# Fitting a minibinder to the strand and helices of RelE

A protein surface that combines an exposed strand, greasy patches and scattered charges poses a mixed chemical problem. A binder has to satisfy backbone hydrogen bonds, cover nonpolar side chains and accommodate the charges, all in one pose. Here that surface belongs to the addiction module toxin RelE from Thermodesulfobacteriota, and the binder is a 91-residue miniprotein.

Target sequence: MLRIFKTKWFSRFAQREGLANDKLLEALREIEHGLIDADYRGGLLKKRIAREGSGKSGGFRTIIAYRSETRCVFMFAFVKQDKANLNKSEVVEYRTAADIYL

Starting binder: EEDEELEEEFEEEVERAGSPEELKERVLEYFKRIKRRAFNGRISFKTAMKLVKKLIKKRSGISPEFGKRLNALYNLMKKLGPIKDLLDENQ

Every structure and every change in binding described here comes from a computer model, and none has been measured.

At the start, the binder's helices 2 and 4 lie against the target's C-terminal helix, while its short strand pairs with the target's N-terminal strand. Each variant is made from the best design so far and compared with it. Swaps always refer to binder residues.

## Helix 4 and the nearby loops

What happens with L51R in helix 3 and L76I in helix 4?

Prediction: the variant scores above the starting design, and both swaps carry forward. Position 51 has no lasting contact with the target as either residue. At 76, leucine sits against target E93 and Y94, whereas isoleucine touches E93, T96, A97 and I100. Binder F39 and M77 also reach target I100, and binder K79 forms a salt bridge with target E93, while binder A72 and L73 lose contacts on that helix. The packing is rearranged, but neither swap can be credited alone.

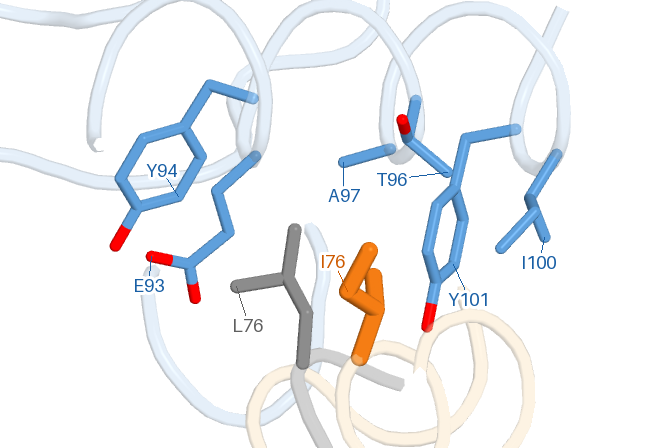
L76I is shown near target E93, Y94, T96, A97 and I100, with the old side chain gray, the new one orange and target residues blue. In every panel, a dashed line is a polar contact in that particular model; the discussion ignores those that don't recur across predictions.

How does K79V, in helix 4, fare?

Prediction: it ranks far worse and is dropped. Lysine makes a salt bridge with target E93 and a hydrogen bond to Y94, while valine only grazes target W9. Binder F39 and I76 also lose target I100. Valine is probably too short to reach across this gap, and its branching close to the backbone suits a helix poorly.

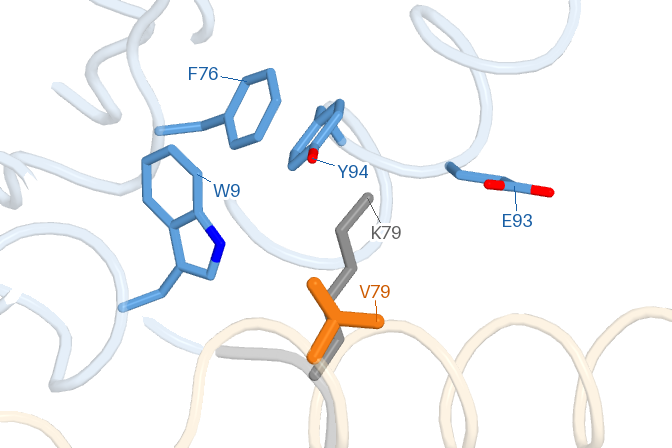
K79V is shown with target W9, F76, E93 and Y94.

What about G81E and P82L, in the loop after helix 4?

Prediction: the pair scores far below the best design so far and is discarded. Binder G81 normally hydrogen-bonds through its backbone to target Y101, and P82 rests on target K8 and shares a backbone hydrogen bond with it. The variant has no reliable modelled pose, so its contacts cannot be read. Glycine permits unusual backbone angles and proline restricts them, so replacing both may undo the turn into the strand.

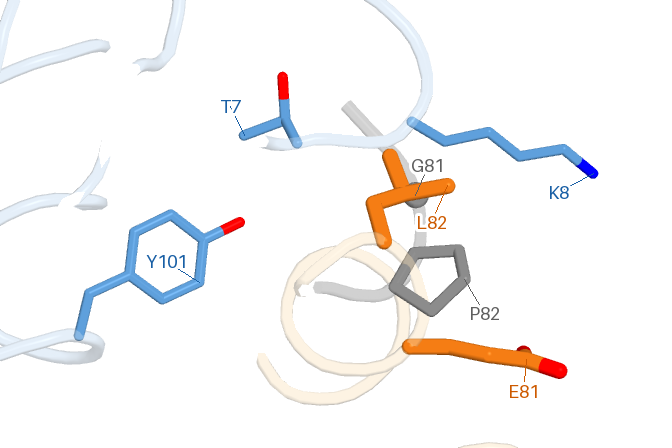
G81E and P82L are shown with target T7, K8 and Y101.

What follows from M77Q in helix 4 and L86W just past the strand?

Prediction: this is a much poorer predicted binder, and neither swap stays. Glutamine trades methionine's packing against target I100 for a hydrogen bond to Y101. Tryptophan keeps leucine's contacts with target I4, K6, N21 and L25 and adds L24, but binder F39 and I76 lose target I100. Less nonpolar cover on I100 could be the cost, as could the bulk of tryptophan.

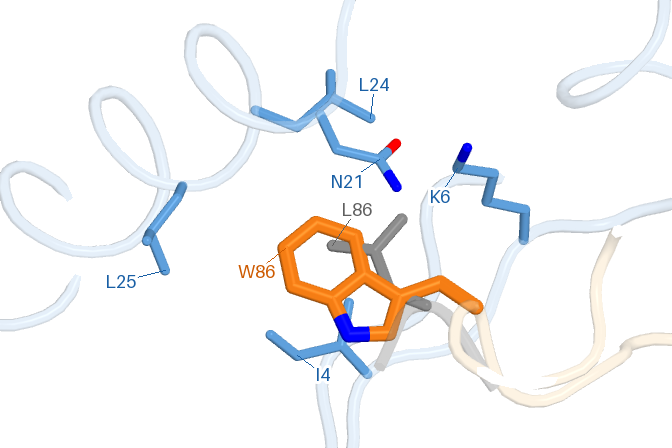
L86W is shown with target I4, K6, N21, L24 and L25.

How do L73I and K79E, both in helix 4, compare?

Prediction: the variant underperforms badly in silico and is set aside. Binder L73 had been touching target I100, with K79 bonded to target E93 and Y94, but the model now finds no dependable pose. A glutamate at 79 would face the negative charge of target E93, making repulsion a plausible cause. The branched isoleucine may contribute too.

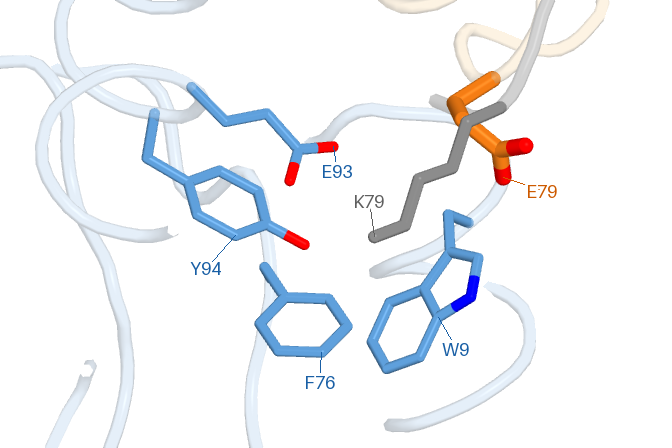
K79E is shown with target W9, F76, E93 and Y94, with the variant laid onto the earlier design's pose.

## Along the target's C-terminal helix

What does K35L do in helix 2?

Prediction: it ranks better and becomes the best design so far. Leucine gives up lysine's hydrogen bond to the backbone of target I100 but still lies against that residue. Binder K32 gains a salt bridge to target D99 and contact with I100, and binder R36 bonds to the backbone of D99. Binder I76, meanwhile, loses target T96, A97 and I100. Leucine seems a more natural neighbour for the greasy I100, and may let helix 2 settle closer.

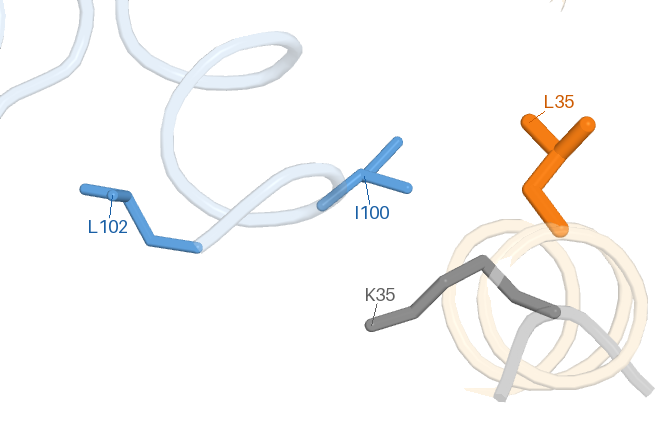
K35L is shown with target I100 and L102.

And R36Q, the next residue along?

Prediction: the score is essentially unchanged, so R36 stays. Arginine touches target I100 and holds D99 by a salt bridge and a hydrogen bond to its backbone. Glutamine instead bonds to the backbone of I100. This salt bridge appears dispensable, perhaps because water competes well for exposed charges.

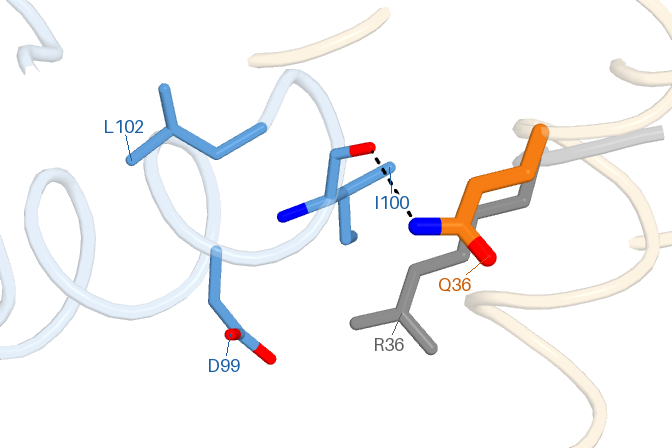
R36Q is shown with target D99, I100 and L102.

What if I76L restores the original residue in helix 4?

Prediction: leucine outperforms isoleucine in silico and is kept. Both contact target E93 and Y94 in this background, while binder L73 loses its packing against target A97 and binder L80 against W9. The contacts do not explain the gain, though leucine's greater preference for helices might. In hindsight, L51R may have driven the earlier improvement, but it is never tested alone.

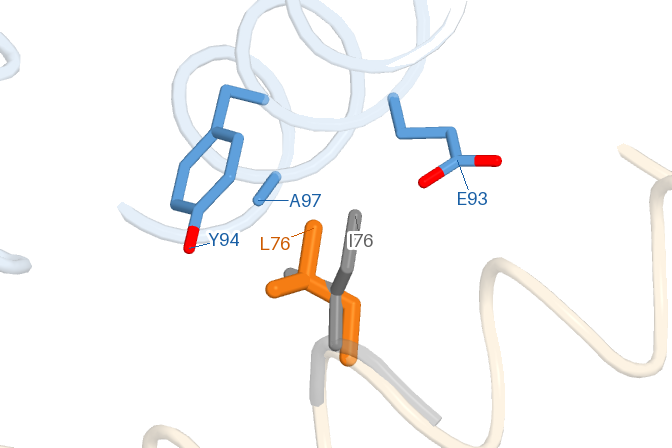
I76L is shown with target E93, Y94 and A97.

How does helix 2 take K32N with N40D?

Prediction: the variant scores below the best design so far and is not kept. Asparagine at 32 still touches target I100, but a hydrogen bond replaces the salt bridge to D99. Binder R36 also loses target I100. Position 40 only skims target R71 as either residue. Losing a positive charge and adding a negative one may suit the neighbourhood of target D99 poorly.

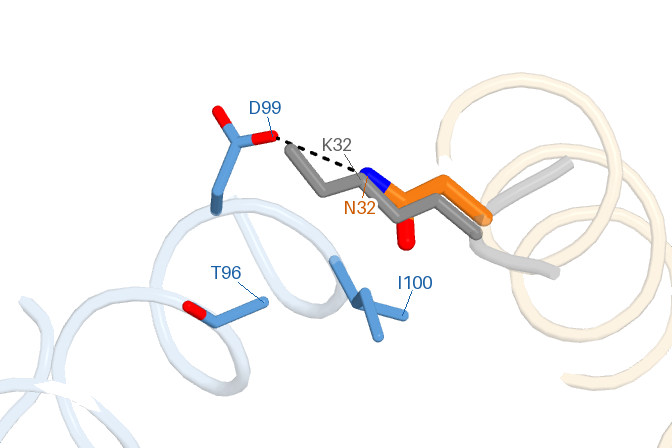
K32N is shown with target T96, D99 and I100.

What comes of K32Y in helix 2 with L73R in helix 4?

Prediction: this pair ranks worse and is left behind. Tyrosine lies against target T96 and I100 but cannot form the salt bridge to D99. Arginine at 73 keeps target T96 and loses I100. Both variants at 32 give up the same charge pair, which suggests that it helps, although each includes a second swap.

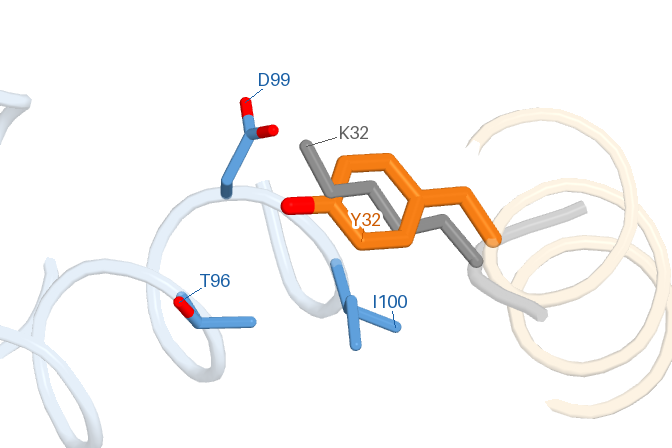
K32Y is shown with target T96, D99 and I100.

## The rim and the aromatic patch

What happens when F39R in helix 2 joins L86M past the strand?

Prediction: the result is a better predicted binder, and both swaps carry forward. Arginine keeps phenylalanine's contact with target Y101 and exchanges packing on I100 for a hydrogen bond to its backbone, despite sitting near the like charge of target R71. Methionine retains leucine's partners: target I4, K6, N21 and L25. Binder E89 gains packing against target K6, while binder F31 loses target I100. The new hydrogen bond or methionine's flexibility could help, but their effects cannot be separated.

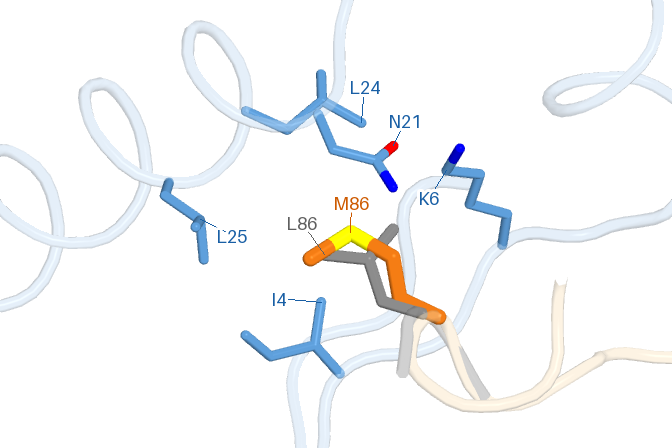
L86M is shown with target I4, K6, N21, L24 and L25.

How does L80P fare at the end of helix 4?

Prediction: it scores far below the best design so far, so leucine stays. Binder L80 nestles among target T7, M75, F76, Y94 and Y101. Proline keeps T7, Y101 and the backbone hydrogen bonds to target K8 and W9, but no longer reaches M75, F76 or Y94. It probably leaves this hydrophobic pocket underfilled, and may also strain the helix.

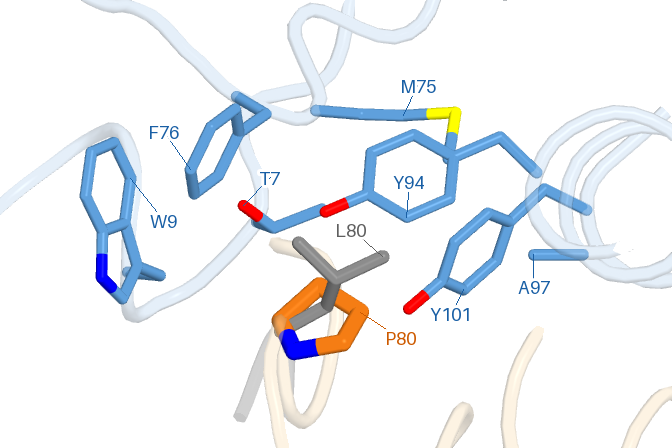
L80P is shown with target T7, W9, M75, F76, Y94 and Y101.

What about E89Q, in the binder's tail?

Prediction: it ranks about level, and E89 is retained. Glutamate forms a salt bridge with target K6 and a hydrogen bond to N21, whereas glutamine only brushes N21. Binder M86 picks up target L24. Either that contact compensates, or these peripheral polar bonds are worth little.

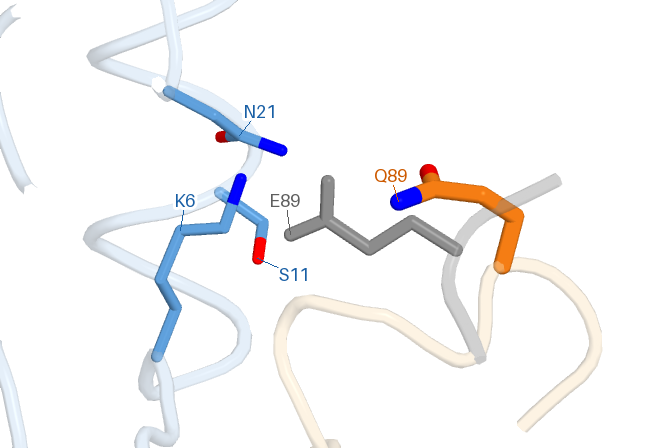
E89Q is shown with target K6, S11 and N21.

What do R36Q and R39K do together in helix 2?

Prediction: the variant performs about the same in silico and is not adopted. Glutamine loses the salt bridge to target D99 but keeps the hydrogen bond to its backbone and the contact with I100. Lysine stays against target Y101 and near R71, without arginine's bond to the backbone of I100. That bond therefore looks unlikely to explain the earlier gain by itself.

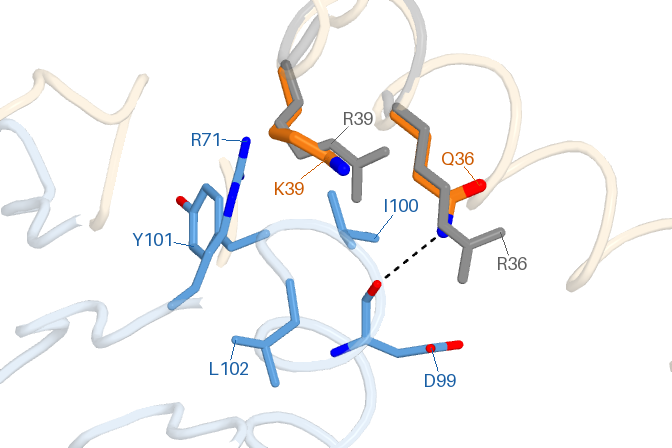
R36Q and R39K are shown with target R71, D99, I100, Y101 and L102.

How does R26K in helix 2 fare alongside L80M in helix 4?

Prediction: there is no clear change in score, and the best design so far stands. Neither residue at 26 has a persistent target contact. Methionine at 80 reproduces leucine's contacts, including target M75, F76 and Y94. The pocket seems to accept either nonpolar side chain, since both are long enough to fill it.

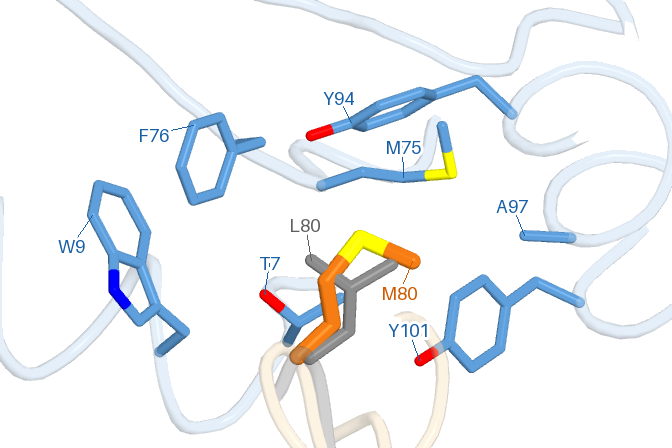
L80M is shown with target T7, W9, M75, F76, Y94 and Y101.

What follows from K79M in helix 4 and K84A in the strand?

Prediction: the two designs rank about equally, so the lysines stay. Methionine loses the hydrogen bond to target Y94, keeps contact with F76 and adds W9. Set beside valine and glutamate, this suggests that position 79 needs reach and no negative charge, with a positive charge optional. Alanine at 84 preserves the backbone hydrogen bond to target K6, which requires no particular side chain.

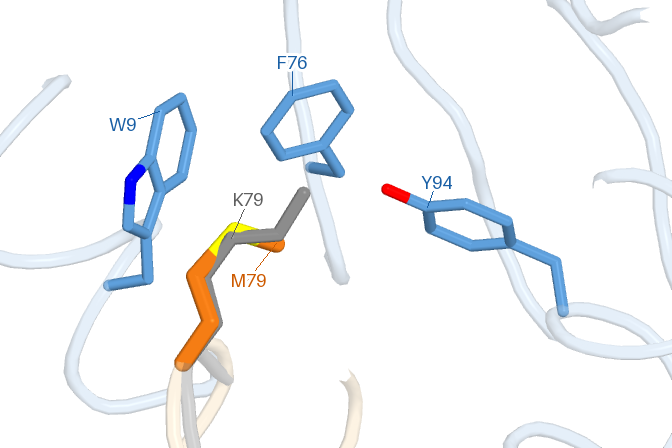
K79M is shown with target W9, F76 and Y94.

## What RelE asks of a binder

The best design overall carries K35L, F39R, L51R and L86M, with position 76 back at leucine. It ranks far better than the start in silico, and its interface is predicted with confidence.

Final binder: EEDEELEEEFEEEVERAGSPEELKERVLEYFKRILRRARNGRISFKTAMKRVKKLIKKRSGISPEFGKRLNALYNLMKKLGPIKDMLDENQ

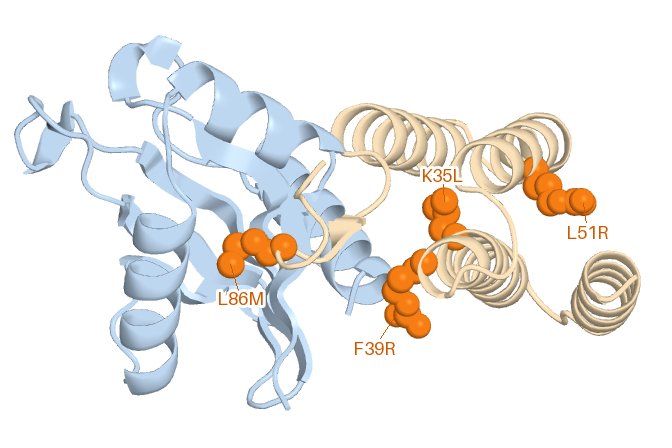
The final complex is shown with the target pale blue, the binder pale orange and side chains that differ from the start as orange spheres.

The predictions favor a nonpolar core, with leucine or methionine at binder position 80 filling the pocket of target M75, F76, Y94 and Y101. Next to it, position 79 suits a long side chain such as lysine or methionine, and 76 prefers leucine to isoleucine. Binder L35 covers target I100, with L73 and M77 along the same target helix.

The modelled interface also relies on backbone pairing with target I4, K6 and K8. The predictions favor keeping the binder's G81–P82 turn and a moderately sized hydrophobic residue at 86. At the rim, binder K32 opposite target D99 seems worth keeping, arginine or lysine serves at 39, and the salt bridges from 36 and 89 appear optional.

The clearest things to avoid are valine at 79 and proline at 80. Glutamate at 79, replacement of the turn, glutamine at 77 and tryptophan at 86 also accompany large predicted losses, though only in paired swaps where the blame cannot be assigned.